# Nanobody edits against the toxin RelE

A helical tyrosine just short of the C-terminus marked this site on the addiction module toxin RelE, from the Patescibacteria group. The site also took in the target's N-terminal strand. All structures and binding outcomes here were computed, and none was measured in an experiment.

Target sequence: MKVIYHPEVEEKIRSLPDEDRARVVKVIDLFSDYKFRLTQIYLKKITKDIWELRGGRYRLLFGIIDRNIIVVTMFRKQTQRTPIREIKLAVRRFKDYEI

Starting nanobody, numbered sequentially along the chain: QVQLQESGGGLVQAGGSLRLSCAASGRIRSIPAMGWYRQAPGKEREFVATIPGRGITIYADSVKGRFTISRDNAKNTVYLQMNSLKPEDTAVYYCAAVRRLYNLSDYSSPSTYDYWGQGTQVTVSS

Computed backbone of the complex, before any changes:
Amino acid sequence: MKVIYHPEVEEKIRSLPDEDRARVVKVIDLFSDYKFRLTQIYLKKITKDIWELRGGRYRLLFGIIDRNIIVVTMFRKQTQRTPIREIKLAVRRFKDYEI
Amino acid sequence: QVQLQESGGGLVQAGGSLRLSCAASGRIRSIPAMGWYRQAPGKEREFVATIPGRGITIYADSVKGRFTISRDNAKNTVYLQMNSLKPEDTAVYYCAAVRRLYNLSDYSSPSTYDYWGQGTQVTVSS
């Protein structure tokens, strides 16, 4: 599987402190290796098409198109529940990758 | 085994508009991204615009605000609306397509693209 980042997510990751960026990259690598065998510590289903990866204090929302992992949002954890605005943004961005 | 055919080129005065089209045919199961490059005489091929999926767009700085890329997935066709044309936009415009998605920075490299069209001439007169 190949990881594709929405441009705004790519910029956010680039702007992270080195330790935070390393933790985000690590959880993406774990998903690349284990896919949906990851436990709910790392991976949660959000909608039909959107999943959440959990890397330290950061969350990444993604979906899959043709063996591509499309990472569409990244945000800092503030509560146990994923904010509705992030879910709506992820759904909108994911549709922009669909053909 | 995808064939790309450009159309819509021609001669236009500075300040004018043209709309280029590129239709894909052949083994068309899915074309994740299509885009446009251009090449003026004596210059290297230059990135113009690419549209991965249906809503993500990337433009070269030289054309932002003047050119708009769009696609009709039902027809496997990409369009380039060129407004406020300048003499420096004079070039052969090539359609290009990929077999898979890439990160956005990769689309500005010609080596990323698997398929190329024959080109259509755009000439902008003073």
């Amino acid at each position: 599987m190949k990881v594709i980042y929405h441009p705004e997510v790519e910029e956010k990751i680039r702007s992270l402190p080195d330790e935070d960026r390393a933790r985000v990259v690590k959880v993406i690598d774990l998903f690349s290796d284990y896919k949906f065998r990851l436990t709910q510590i790392y991976l949660k289903k959000i909608t039909k098409d959107i999943w959440e990866l959990r890397g330290g204090r950061y969350r990444l929302l993604f979906g899959i198109i043709d063996r591509n992992i499309i990472v569409v949002t990244m945000f800092r954890k503030q509560t146990q529940r994923t904010p509705i605005r992030e879910i709506k943004l992820a759904v909108r961005r994911f549709k922009d990758y669909e053909i | 085994q995808v064939q790309l055919q450009e159309s819509g080129g021609g001669l236009v005065q500075a300040g004018g508009s043209l709309r280029l089209s590129c239709a894909a045919s052949g083994r068309i199961r899915s074309i994740p991204a299509m885009g446009w490059y251009r090449q003026a005489p004596g210059k290297e091929r230059e990135f113009v615009a690419t549209i991965p999926g249906r809503g993500i767009t990337i433009y070269a700085d030289s054309v932002k605000g003047r050119f708009t890329i769009s696609r009709d997935n039902a027809k496997n066709t990409v369009y380039l609306q060129m407004n406020s044309l300048k003499p420096e936009d004079t070039a052969v415009y090539y359609c290009a397509a990929v077999r898979r998605l890439y990160n956005l920075s990769d689309y500005s490299s010609p080596s990323t693209y698997d398929y190329w069209g024959q080109g259509t001439q755009v000439t902008v007169s003073s």

Initially, the binder's CDR2 residues R54 and G55 made backbone hydrogen bonds with target D96, while I56 rested against D96 and that tyrosine, Y97. Framework N73 contacted target I99. In CDR3, L101 and N103 lay along the target strand from K2 to Y5. Each mutant was built from, and compared with, the best design so far, called the baseline.

## CDR2 at the helix and CDR3 at the strand

Changing P to Y at position 52 and G to R at position 55 likely favored complex formation. In CDR2, P52 had only grazed target D96, whereas Y52 leaned on Y97. R55 traded glycine's backbone bond for packing and a salt bridge with target D96, despite approaching the positive R92. Either edit could have helped, and both entered the baseline.

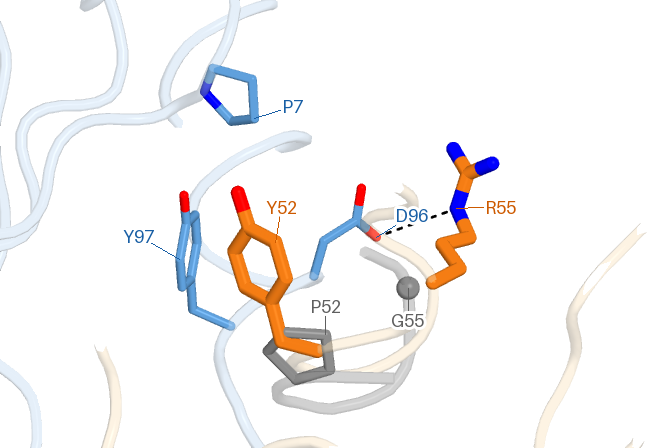
P to Y at position 52 and G to R at position 55, with old side chains gray, new ones orange, and target P7, D96 and Y97 blue. These views use one predicted model apiece and draw its polar contacts as dashes; the text goes by what most predictions agree on, which may be fewer bonds.

With N to I at position 103 and L to K at position 104, predicted affinity worsened sharply. N103 had hydrogen-bonded to the backbone of target V3 and Y5, and L104 had covered P7. The mutant could not be placed reliably. Isoleucine's side chain cannot make those bonds, though the lysine may also have hurt.

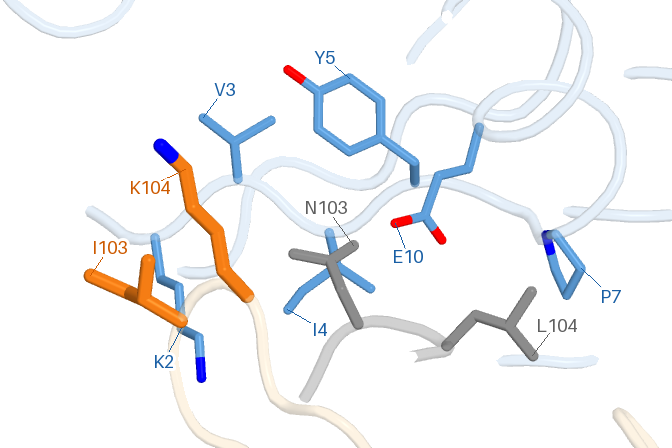
N to I at position 103 and L to K at position 104, overlaid on the baseline pose by target V3, Y5 and P7.

Computationally, the binder carrying G to K at position 53 bound less well than the baseline, with no dependable pose. This CDR2 glycine had skimmed target D96, Y97 and I99, so there was probably little room for a side chain.

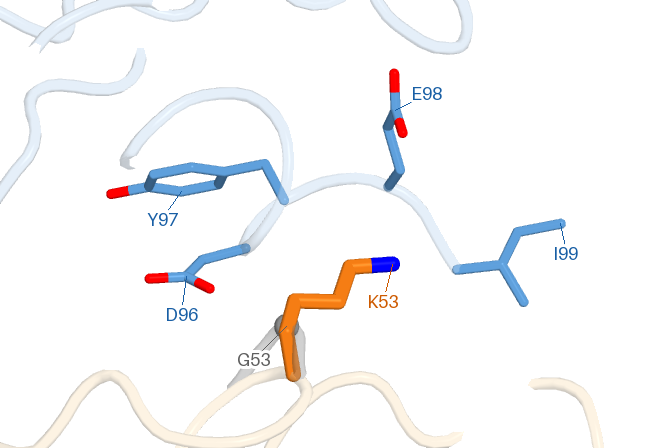
G to K at position 53, near target D96, Y97 and I99.

Between the baseline and a mutant with R to N at position 55 and I to R at position 56, the better predicted binder was the baseline, by far. No trustworthy pose emerged. Plausibly, the pair cost the salt bridge to target D96 and forced a charge into I56's seat against P7 and Y97.

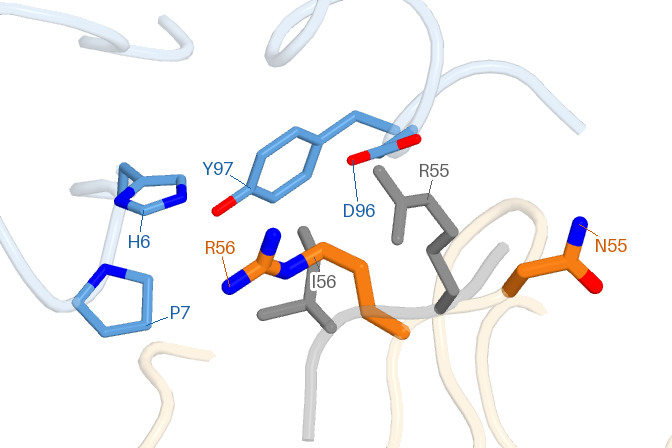
R to N at position 55 and I to R at position 56, near target P7, D96 and Y97.

Changing N to Y at position 103 likely disfavored complex formation strongly. The binding geometry was unresolved, but a bulky ring presumably could not reproduce the small amide's bonds to the target strand.

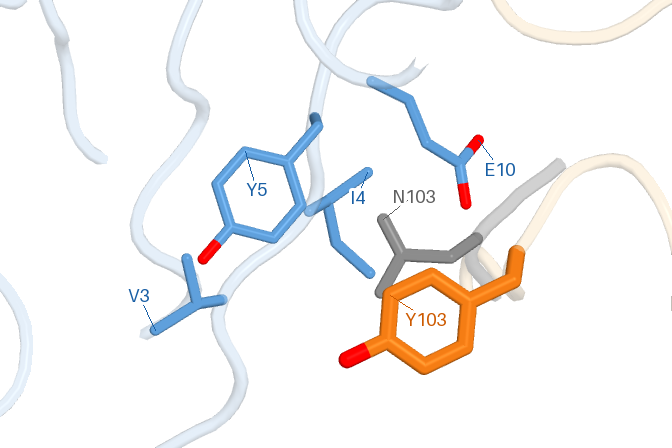
N to Y at position 103, beside target V3, I4 and Y5.

With N to F at position 103, predicted affinity also fell steeply, leaving no credible pose. Phenylalanine has no polar side-chain group, and any hydrophobic contact with target I4 apparently could not replace the hydrogen bonds.

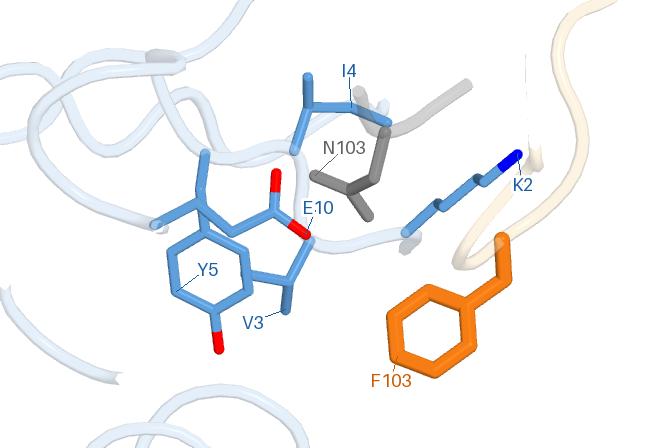
N to F at position 103, overlaid on the baseline pose by target V3, I4 and Y5.

As modelled, the binder carrying R to S at position 54 bound more weakly than the baseline. R54 had bonded to the backbone of target D96 and lain against D96 and E98, whereas serine kept no consistent contact. The long arginine may have steadied CDR2 on this acidic patch. Elsewhere, binder Y52 gained a bond to target Y97's backbone, binder I58 reached target P7, and R55 no longer approached target R92, but these did not compensate.

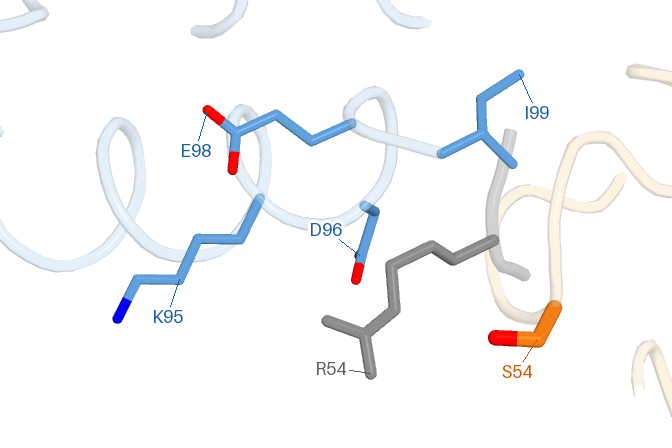
R to S at position 54, near target K95, D96 and E98.

Of the baseline and the mutant with N to E at position 103, the baseline was predicted to bind far better. The mutant's placement was uncertain. Glutamate is longer than asparagine and lacks its hydrogen-bond donor, probably a poor match for the strand's backbone carbonyls.

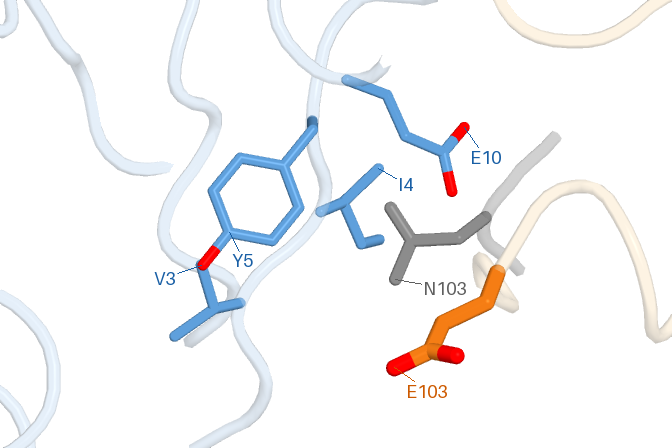
N to E at position 103, beside target V3, I4 and Y5.

## The surface around target P7 and Y97

Changing L to V at position 104 likely favored complex formation, and the edit was carried forward. Both side chains sat against target P7, so the contacts did not explain the gain.

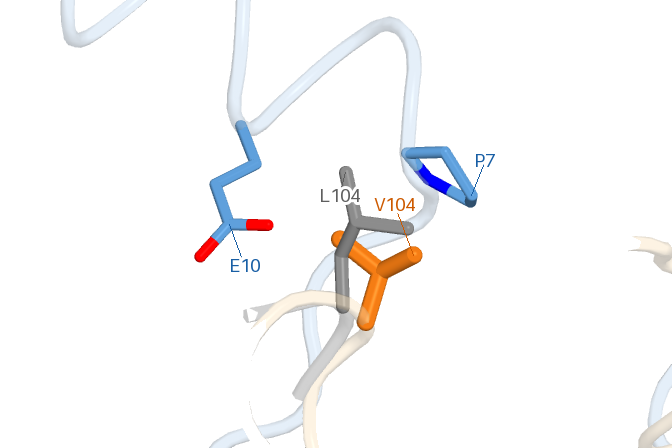
L to V at position 104, near target P7 and E10.

With Y to P at position 52, a return to the starting residue, predicted affinity improved, giving a new baseline. Tyrosine's packing against target P7 and Y97 went, as did R54's against D96, and proline only brushed D96. However, binder R54 gained a bond to target K95's backbone, R55 a backbone bond with D96, and N73 contact with I99. Proline may have shaped the loop for backbone pairing, hinting that R55 had driven the earlier paired gain.

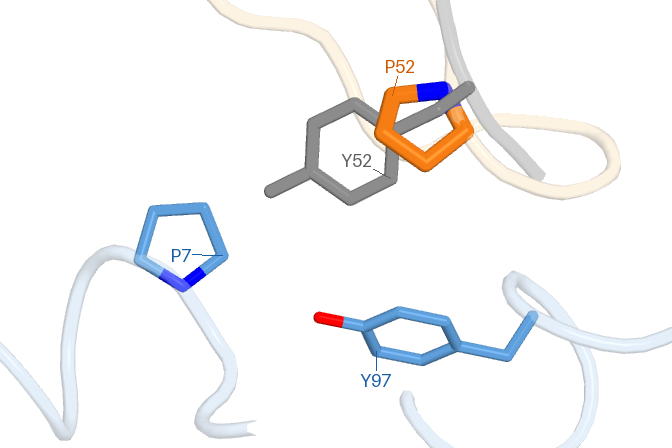
Y to P at position 52, near target P7 and Y97.

Computationally, the binder carrying I to W at position 56 bound far worse than the baseline and found no convincing pose. Isoleucine had nestled among target P7, D96 and Y97, a space probably too small for an indole.

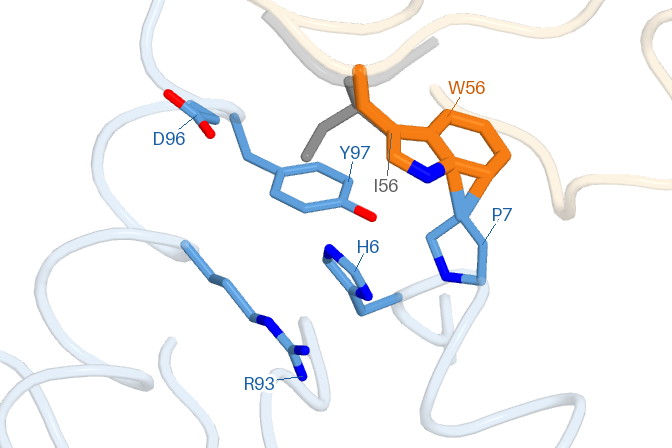
I to W at position 56, among target P7, D96 and Y97.

Against a mutant with P to R at position 32 and N to P at position 103, the baseline was much the better predicted binder. CDR1's P32 had scarcely met target I99, whereas N103 had made strand bonds that proline cannot donate. That made position 103 the likelier cause, but the edits were not separated and the pose was unreliable.

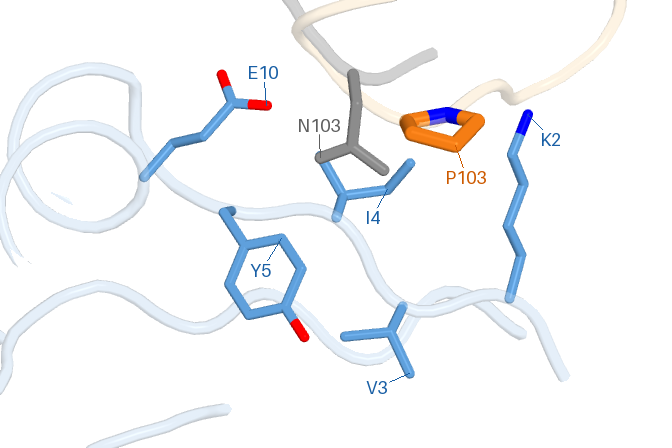
N to P at position 103, overlaid on the baseline pose by target V3, I4 and Y5.

Changing I to V at position 56 and N to S at position 103 likely disfavored complex formation. V56 kept isoleucine's partners and added target H6. S103 kept the bond to target Y5 but lost V3 and I4, perhaps because serine was too short, although neither edit was tested alone. New contacts from binder L101 to target Y97 and from V104's backbone to target E10 were not enough.

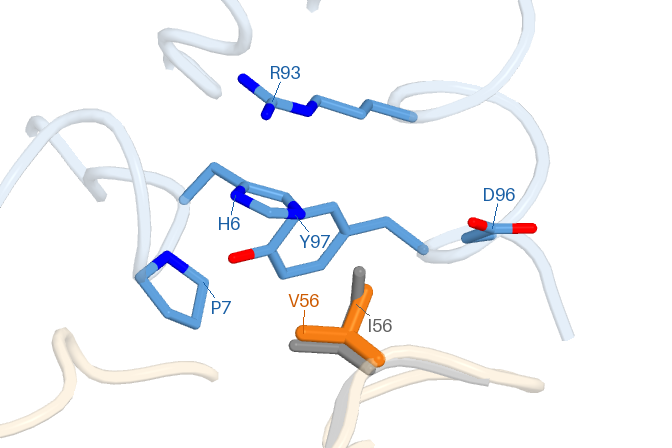
I to V at position 56, among target H6, P7, D96 and Y97.

With R to W at position 54 and I to L at position 56, predicted affinity dropped greatly, and no pose was dependable. Tryptophan may have disturbed the bonds to the backbone of target K95 and D96, or leucine's different branching may have fitted P7 and Y97 poorly.

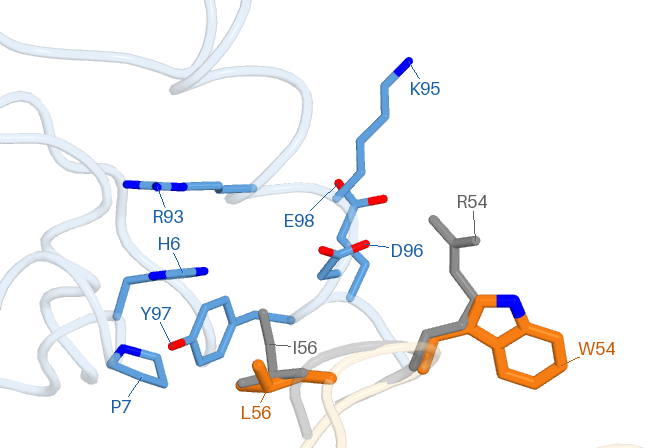
R to W at position 54 and I to L at position 56, near target P7, K95, D96 and Y97.

## The target's C-terminal backbone and the patch by E10

As modelled, the binder carrying G to E at position 53 and V to R at position 104 bound much more weakly than the baseline, without a clear pose. Glutamate would have brought bulk and negative charge near target D96 and E98. Arginine replaced a compact valine that by now touched both target P7 and E10. Either could have been responsible.

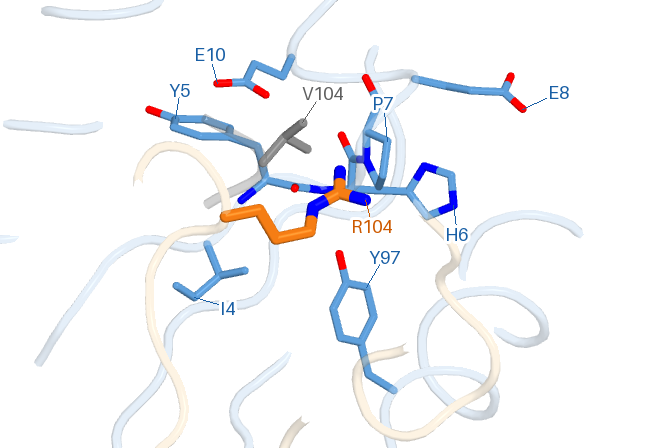
V to R at position 104, overlaid on the baseline pose by target P7 and E10.

Between the baseline and a mutant with I to F at both positions 31 and 56, predictions heavily favored the baseline. In CDR1, either residue at 31 merely grazed target I99. F56 kept target P7 and Y97 but lost D96, and binder V104 lost target E10. The ring at 56 may have shifted the fit, though its effect was not isolated.

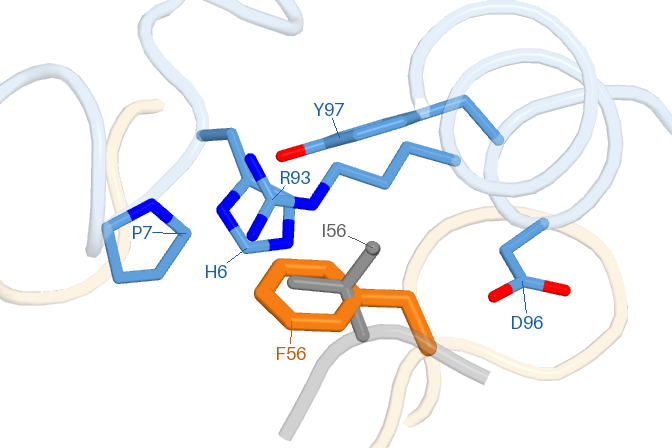
I to F at position 56, among target P7, D96 and Y97.

Changing G to V at position 53 likely disfavored complex formation severely. Valine gained packing against target D96 and Y97, yet binder R54 and R55 lost their bonds to the backbone of target K95 and D96. The added side chain seemingly wedged CDR2 away from the helix.

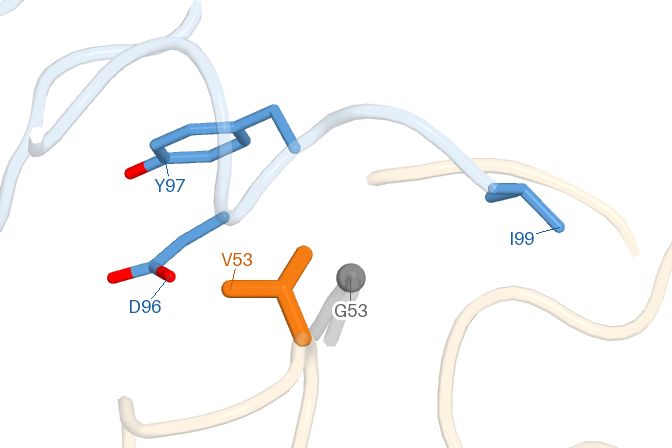
G to V at position 53, near target D96, Y97 and I99.

With S to Y at position 105, predicted affinity worsened greatly, and the binder could not be placed with confidence. This CDR3 serine had hardly touched target E10, so lost contacts offered little explanation.

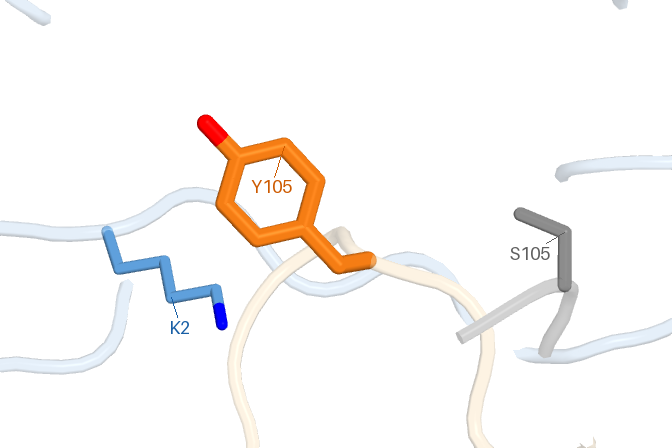
S to Y at position 105, overlaid on the baseline pose with target K2.

## The interface as a whole

The best design differed from the start by G to R at position 55 and L to V at position 104. It was predicted to bind far better than the start, with moderate confidence in its modelled interface.

Final nanobody: QVQLQESGGGLVQAGGSLRLSCAASGRIRSIPAMGWYRQAPGKEREFVATIPGRRITIYADSVKGRFTISRDNAKNTVYLQMNSLKPEDTAVYYCAAVRRLYNVSDYSSPSTYDYWGQGTQVTVSS

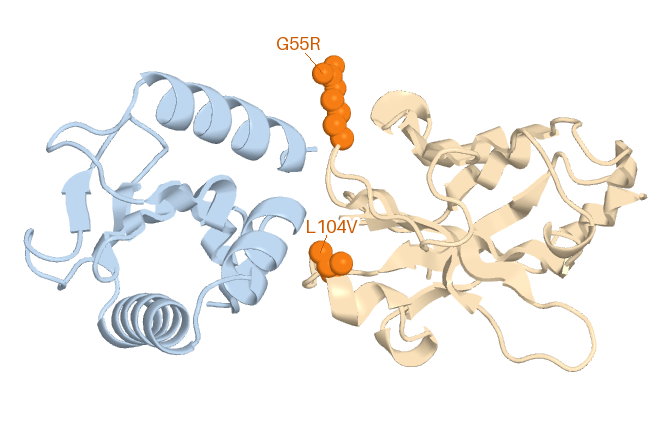
The final complex, with target pale blue, binder pale orange, and the changed side chains R55 and V104 as orange spheres.

The predictions favored a binder that hydrogen-bonded to the target's backbone in two places. At the strand, that meant L101 against target K2 and I4, and the small amide of N103 bonding to V3 and Y5. At the helix, it meant arginines at binder positions 54 and 55, their backbones paired with target D96, preceded by proline at 52 and glycine at 53. Compact, branched hydrophobic residues suited the surface between, with I56 on target P7, D96 and Y97 and V104 on P7 and E10. Framework N73 added contact with target I99.

The predictions argued against replacing N103, adding a side chain at 53, shortening R54 to serine, or putting a large ring at 56 or 105. They did not reward extra packing that cost hydrogen bonds to the target's backbone.